Design review of an antibody Fv against a Ligilactobacillus DUF2513 protein

This site posed a problem of mixed chemistry. Aromatic and aliphatic side chains lay among acidic ones, spread over helices and adjoining loops, so a binder had to cover nonpolar surface while giving nearby carboxylates a partner or access to water. The target was a DUF2513 domain-containing protein from Ligilactobacillus, and the sequence used may be one domain of it. All structures here were predicted, and every verdict on binding was computed from those models rather than measured.

Target sequence: MKLNWDCFYNVLQTIEQHSTTTSNLPFSIFGDLQKEYGKDQVEYCLHQAYEADLLIGDDPFDAQGNFISTSDLSLKGHQFLADQDHNKE

Starting Fv: VH: EVQLVESGGGLVQPGGSLRLSCAASGFNFRFSSIHWVRQAPGKGLEWVARILLFVDATRYADSVKGRFTISADTSKNTAYLQMNSLRAEDTAVYYCARRELFGDDTIYTLDYWGQGTLVTVSS VL: DIQMTQSPSSLSASVGDRVTITCRASQDVRSYRYDTLAWYQQKPGKAPKLLIYWKDTLESGVPSRFSGSGSGTDFTLTISSLQPEDFATYYCQQKRNHLYTFGQGTKVEIK

This is the structural model for those sequences.
């Protein structure tokens, strides 16, 4: 599956908008994105965000590939969002 | 064609420093991971470090953490391994290797490797 | 950290033999939807070459006599009919939680 860049940025923005001092965000925060891009694309973007060190916490997925939770953005995650146009090249 | 060429290996005393270079060509460098993997004489492969060039995110093996720094210059398509406080057990051939990011589904294997450069840490 | 243990450390076989090499991980190496298990071949004096990724998927250009199998923590590389050019050392490798770990290697010698 290829990365949809619009979905990827929207996943990160959604995490940022729902960030609190609590690090365990549910998949339901991505409800609108699931309708627009599909569950598989949203999960792929989330997995790639974890693999790219854009999240501070543990793997969002268990060994079976089931979603557990997502954490807040890392410093790299915040920097990546701030440089949105440059990163698309 | 994809190419990775290591340089900068040599003889160094314990406690010394050395900087390795990995010159890359033939692929999208910014959207790749670059890895250093070492092999002590007569021994197996040991992963050392990687950088995700897309976001400059770095990870290190515990054996080198705090002593080695991986970096890159995307304008030169070159990755570096700065090795400080070198020890005899750091003696090895150092390979750079790569994986393209965001391609097909979650392939995280090292599909292209350089020829390696020898680092010898000896009194 | 996930530790990777290969067996045997070395073996000696004839051209045409079926060869099996095993790799055991200290933990499940599955991430997201895939077993992250890969196999590499290294010939003397050369850099490693990727053979298999996702446990059982052949890299492009790799002969079909190579195959992978297993699940969870136990994996096998099989060479169905050993050729003279298969004299090499074989390494398994996993990637999970941002870290790469190689097995210690299995040396295959041709009689």

Residues are numbered sequentially along each chain, not by an antibody numbering scheme. Binder residues are marked heavy-chain or light-chain, and each variant was made from, and compared with, the best design so far.

Variant 1. With heavy-chain F102M, in CDR-H3, computed binding went down. The phenylalanine had rested against target L3, W5 and Q48, whereas methionine reached only W5. Heavy-chain Y108 gained a hydrogen bond to target Q48, and light-chain Y32 lost one to the backbone of target Y44. Methionine is nonpolar too, but its narrow, flexible chain probably could not span this patch as a flat ring did. The edit was dropped.

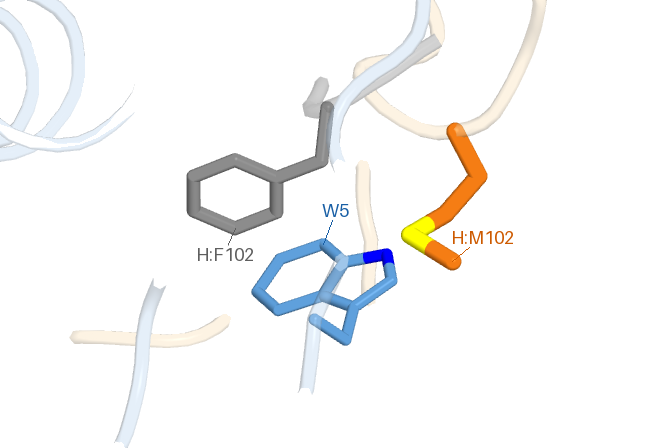
Heavy-chain F102M beside target W5, with the old binder laid onto the new pose and the old side chain gray, the new one orange and the target blue. In every panel, a dashed line is a polar contact in that particular model; the discussion ignores those that don't recur across predictions.

Variant 2. Heavy-chain D105N, in CDR-H3, and light-chain R30Y, in CDR-L1, were together predicted to be neutral. Heavy-chain position 105 only grazed target Y44 in either form. The new tyrosine kept the arginine's contacts with target A63 and Q64 and added G65, but gave up the hydrogen bond to the A63 backbone. Hydrogen bonds from light-chain Y32 to target G65 and from light-chain H98 to target Y50 also disappeared. Broader packing may have offset these polar losses. Neither edit was kept.

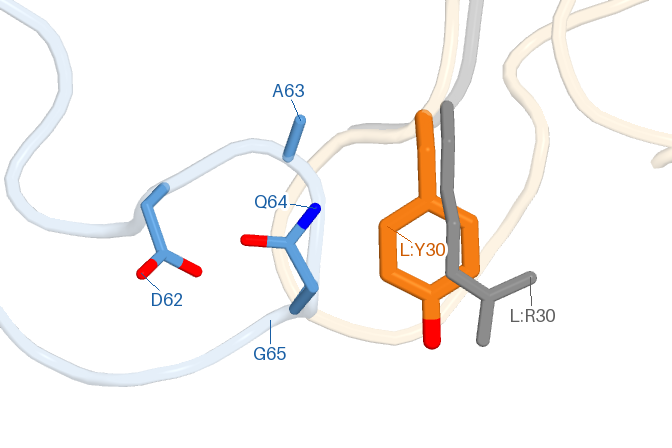
Light-chain R30Y next to target D62, A63, Q64 and G65.

Variant 3. Light-chain Y32L, in CDR-L1, was expected to give a weaker binder. Leucine touched the same target residues as tyrosine, namely E43, Y44, H47 and F61, but the hydrogen bonds to the Y44 and G65 backbones were gone. Elsewhere two hydrogen bonds formed, while heavy-chain R50 lost its salt bridge with target D53 and heavy-chain F102 left target Q48. This partly aromatic, partly polar niche seemed to suit a ring with a hydroxyl better than a purely aliphatic group. Tyrosine stayed.

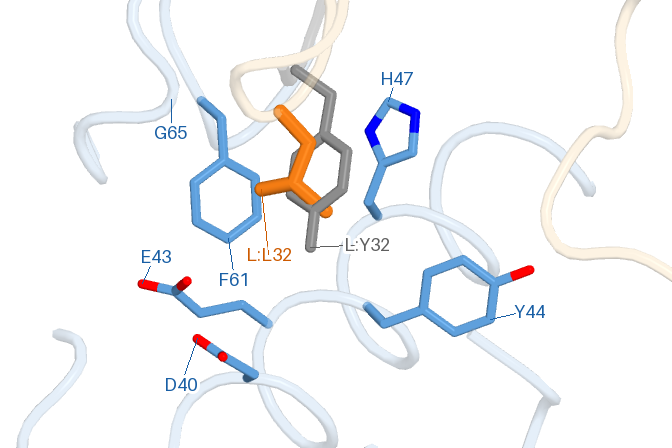
Light-chain Y32L among target D40, E43, Y44, H47, F61 and G65.

Variant 4. The predicted effect of heavy-chain A57R and R59H, both in CDR-H2, was strongly negative. The new arginine formed a salt bridge with target D53, where alanine had simply packed, but the histidine lost the bridge that heavy-chain R59 had made. Heavy-chain R50 also lost its bridge to D53, and heavy-chain D56 its backbone hydrogen bond to target K76. One new ion pair apparently could not replace the original arrangement around the aspartate. The blame could not be divided between the edits, and both were discarded.

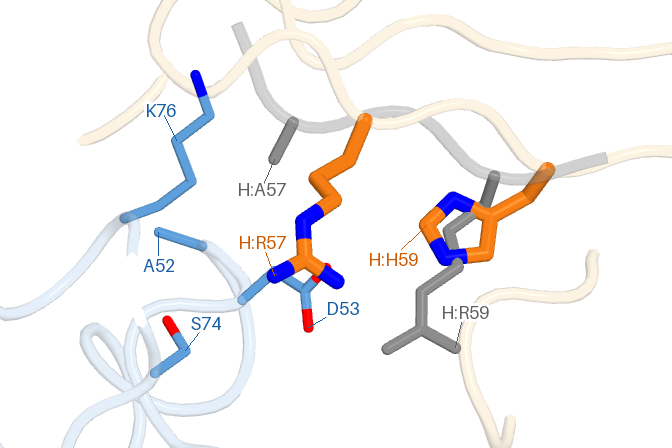
Heavy-chain A57R and R59H near target A52, D53, S74 and K76.

Variant 5. Heavy-chain F102K was predicted to be deleterious. Lysine made no lasting contact with the target, leaving the ring's contacts with L3, W5 and Q48 unreplaced. New polar links appeared elsewhere, including a salt bridge between heavy-chain D56 and target K76, but did not make up the difference. A charged amine is costly to take out of water, which probably made it a poor match for this largely nonpolar patch. The edit was not retained.

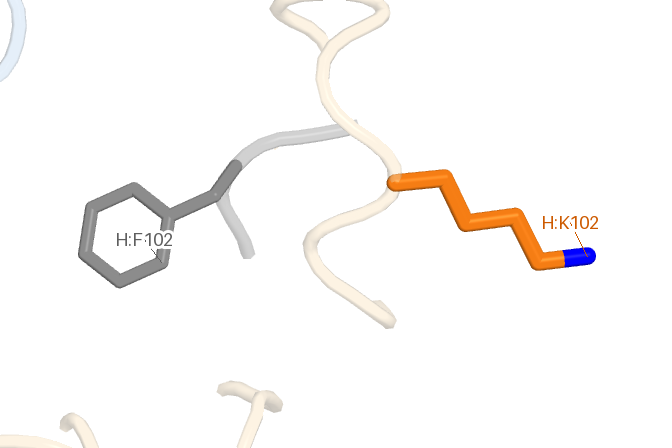
Heavy-chain F102K, with the old binder laid onto the new pose and no target residue near enough to draw.

Variant 6. With heavy-chain R30H, in CDR-H1, and heavy-chain G103Q, in CDR-H3, computed binding went up. The arginine had hydrogen-bonded to target N87 and the backbone of H86, and the glycine had lightly brushed target M1, K2 and Y44. Neither replacement held a steady contact, so the contacts did not explain the gain. Replacing glycine can restrict a loop's motion, but that was only a possibility here, and neither edit was tried alone. Both were carried forward in the best design so far.

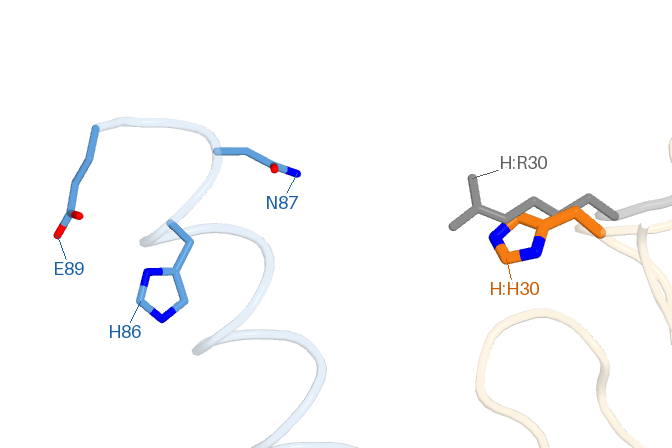
Heavy-chain R30H near target H86, N87 and E89.

Variant 7. Heavy-chain F102D sent computed binding sharply down. Aspartate lost the packing against target L3, W5 and Q48 and only skimmed K2. Light-chain R30 also lost its hydrogen bond to the target A63 backbone, although light-chain R33 gained a salt bridge with target E43. Short and charged, aspartate offered neither the reach nor the nonpolar face that the patch appeared to need. Phenylalanine remained in place.

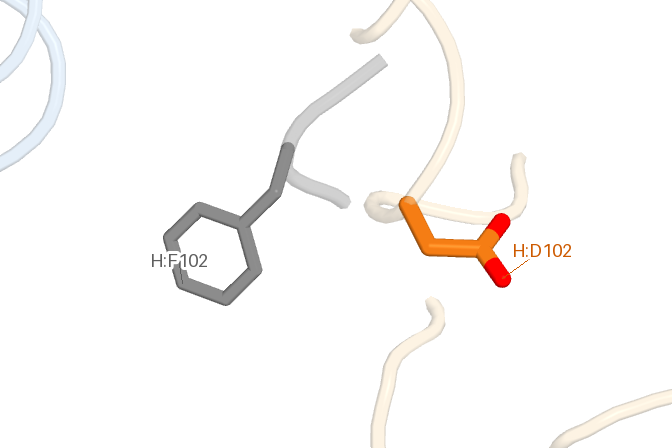
Heavy-chain F102D, with the old binder laid onto the new pose and no target residue within drawing range.

Variant 8. Heavy-chain V55I, in CDR-H2, left computed binding essentially unchanged. Valine had contacted target L54 and made a backbone hydrogen bond to K76. Isoleucine preserved both and added packing against target K76 and F80. There seemed to be room for a slightly larger branched side chain, but the extra contact brought no predicted benefit, and valine was retained.

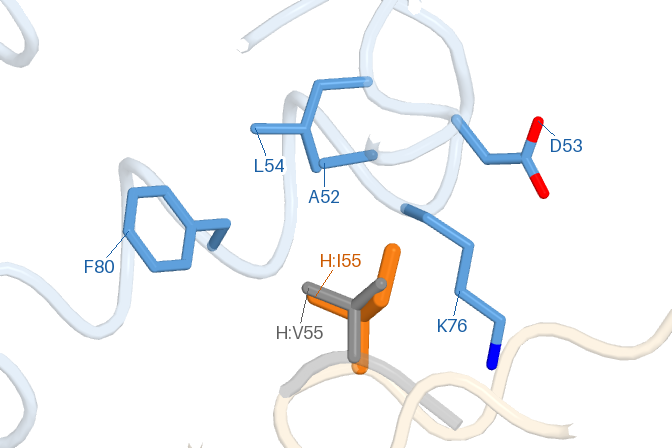
Heavy-chain V55I beside target A52, D53, L54, K76 and F80.

Variant 9. Heavy-chain D104V, in CDR-H3, combined with light-chain S31Y, in CDR-L1, was expected to make a much weaker binder. The aspartate had lain at the fringe of target M1, Y44 and Q48, and the serine had hydrogen-bonded to target D59. The variant could not be placed reliably on the target, so its new contacts were unknown. A bulky tyrosine might have crowded the serine's site, or valine might have disturbed CDR-H3. Both edits were set aside.

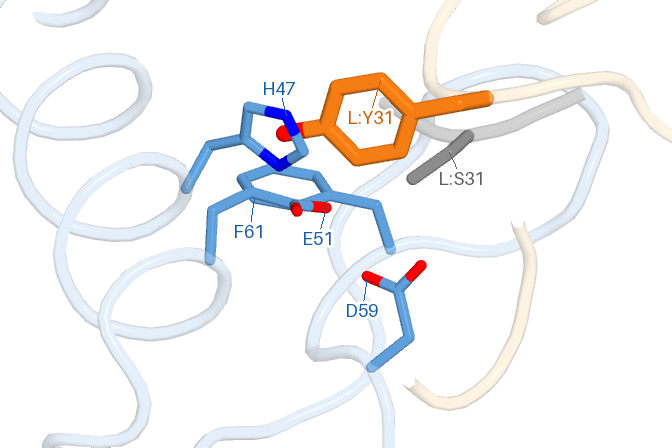
Light-chain S31Y near target H47, E51, D59 and F61, with the variant laid onto the earlier design's pose.

Variant 10. Heavy-chain L52V, in CDR-H2, was predicted to be beneficial. Valine sat against target A52 just as leucine had, and the contact gains came elsewhere: heavy-chain F54 reached target F8, and light-chain R33 formed a salt bridge with target E43. The shorter side chain may have let the loop settle so that the nearby phenylalanine fitted better. The edit joined the best design so far.

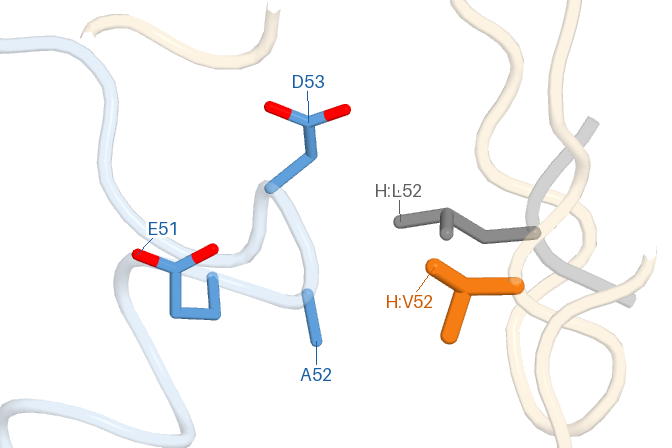
Heavy-chain L52V against target E51, A52 and D53.

Variant 11. For heavy-chain F54M with heavy-chain D104Y, the predicted effect was large and negative. The phenylalanine had nestled among target W5, F8, A52 and F80, of which methionine kept only F80. The tyrosine lost the backbone hydrogen bond to target Y44 and only brushed M1 and Y44. Further hydrogen bonds went too, including that between the backbones of heavy-chain F102 and target L3. Removing a ring from an aromatic cluster was a plausible cause, though the second edit could have contributed. Neither was adopted.

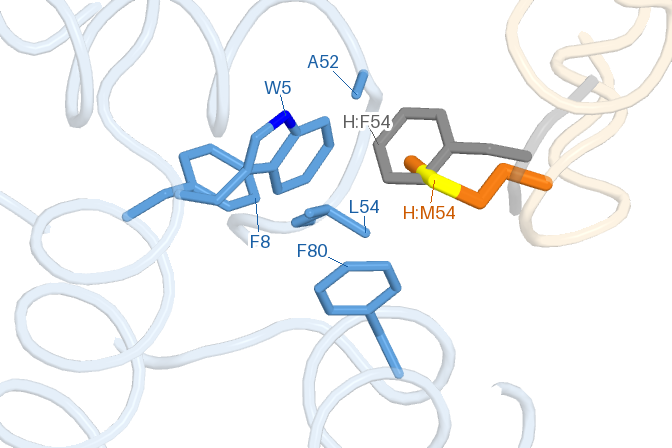
Heavy-chain F54M among target W5, F8, A52, L54 and F80.

Variant 12. Computed binding fell with light-chain S31G. Without the serine hydroxyl, the hydrogen bond to target D59 vanished, and glycine made only glancing contact with target D62, A63 and G65. Light-chain R33 also lost its salt bridges with target D40 and E43. The serine probably helped position CDR-L1, and a flexible glycine may have let the loop drift from its acidic partners. Serine was kept.

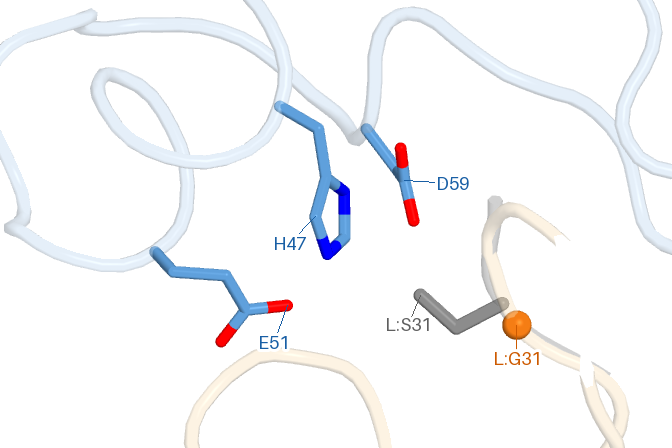
Light-chain S31G near target H47, E51 and D59.

Variant 13. Heavy-chain F102N with light-chain R96I, in CDR-L3, was predicted to be highly deleterious. Asparagine touched and hydrogen-bonded to target W5, but lost the packing on L3 and Q48 and the backbone hydrogen bonds to L3 and Y44. The isoleucine had no steady contact, though the arginine had only grazed target A63. Heavy-chain D104 and Y108 also lost their hydrogen bonds to target Y44 and H47, respectively. The result agreed with the other replacements of the ring, but the light-chain edit could not be cleared. Both were dropped.

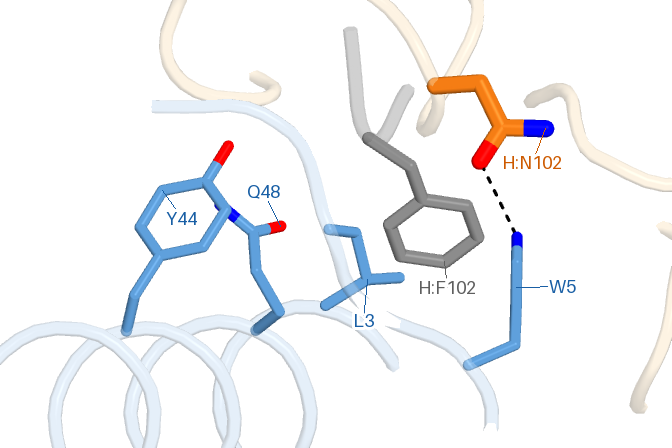
Heavy-chain F102N beside target L3, W5, Y44 and Q48.

Variant 14. Heavy-chain Y108N, in CDR-H3, was expected to yield a far weaker binder. Tyrosine had both leaned on and hydrogen-bonded to target H47, while asparagine did neither. Heavy-chain R99 gained a salt bridge with target E51, but heavy-chain F54 lost target F8 and heavy-chain F102 lost its backbone bond to target L3. Asparagine can form hydrogen bonds, yet it was probably too short to do so here, and it had no ring to pack. The edit was rejected.

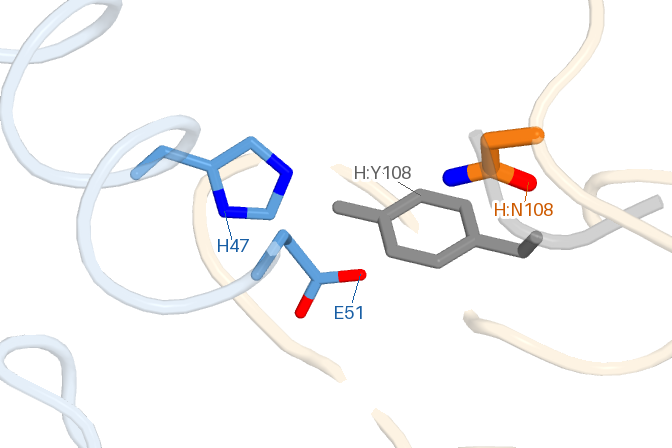
Heavy-chain Y108N near target H47 and E51.

Variant 15. Light-chain D28N, in CDR-L1, and light-chain R96Q together lowered computed binding. Asparagine contacted target A63 as aspartate had, and glutamine lost only the arginine's faint touch on the same residue. Farther away, heavy-chain F54 lost target F8, and the hydrogen bonds from heavy-chain Y108 to target H47 and light-chain H98 to target Y50 disappeared. The local contacts explained little, although removing two charges might have shifted the loops. Neither edit was carried forward.

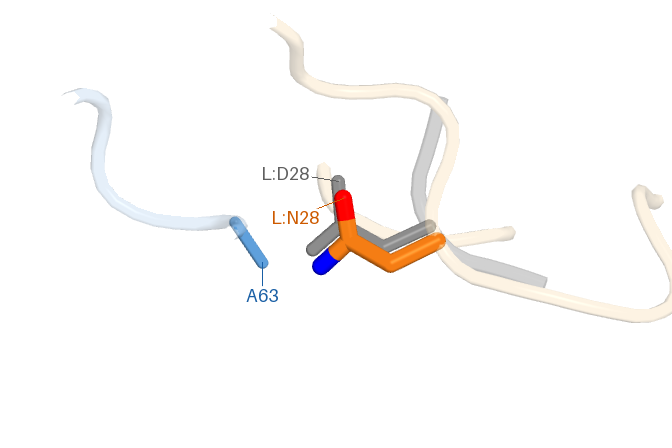
Light-chain D28N next to target A63.

The best design overall was variant 10, which differed from the start by heavy-chain R30H, L52V and G103Q. It was expected to be a much stronger binder than the starting Fv, and its interface was modelled with confidence.

Final Fv: VH: EVQLVESGGGLVQPGGSLRLSCAASGFNFHFSSIHWVRQAPGKGLEWVARIVLFVDATRYADSVKGRFTISADTSKNTAYLQMNSLRAEDTAVYYCARRELFQDDTIYTLDYWGQGTLVTVSS VL: DIQMTQSPSSLSASVGDRVTITCRASQDVRSYRYDTLAWYQQKPGKAPKLLIYWKDTLESGVPSRFSGSGSGTDFTLTISSLQPEDFATYYCQQKRNHLYTFGQGTKVEIK

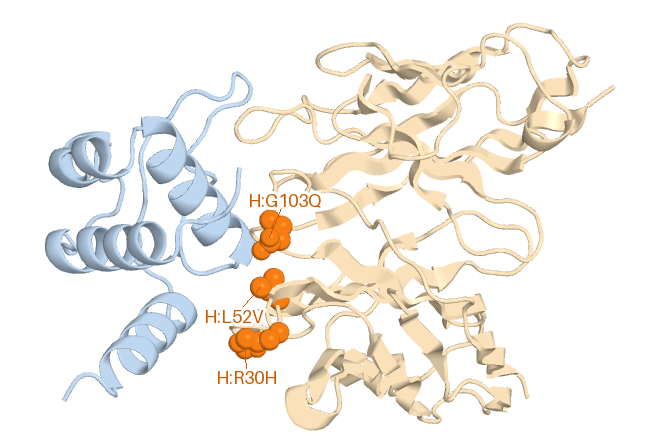
The whole final complex, with the target pale blue, the binder pale orange and the side chains that differ from the start shown as orange spheres.

The predictions favored aromatic side chains at the main packing sites: phenylalanine at heavy-chain 102 against target L3, W5 and Q48, tyrosine at heavy-chain 108 against target H47, and tyrosine at light-chain 32 among target E43, Y44, H47 and F61. Phenylalanine at heavy-chain 54 also seemed suited to the target's W5, F8 and F80 cluster, though it was changed only alongside another edit. Nearby, valine was preferred to leucine at heavy-chain 52, and valine and isoleucine served equally at heavy-chain 55.

Around these sites, the favored model met the target's acids with polar partners: heavy-chain R50 and R59 for D53, light-chain R33 for D40 and E43, light-chain K95 for E51, and the small hydroxyl of light-chain S31 for D59. Of these, only the serine was tested alone. Histidine at heavy-chain 30 and glutamine at heavy-chain 103 were favored as a pair, for reasons the contacts left unclear. The predictions argued against trading the interface rings for aliphatic, small polar or charged side chains, against glycine at light-chain 31, and against the tested rearrangement of arginines around target D53.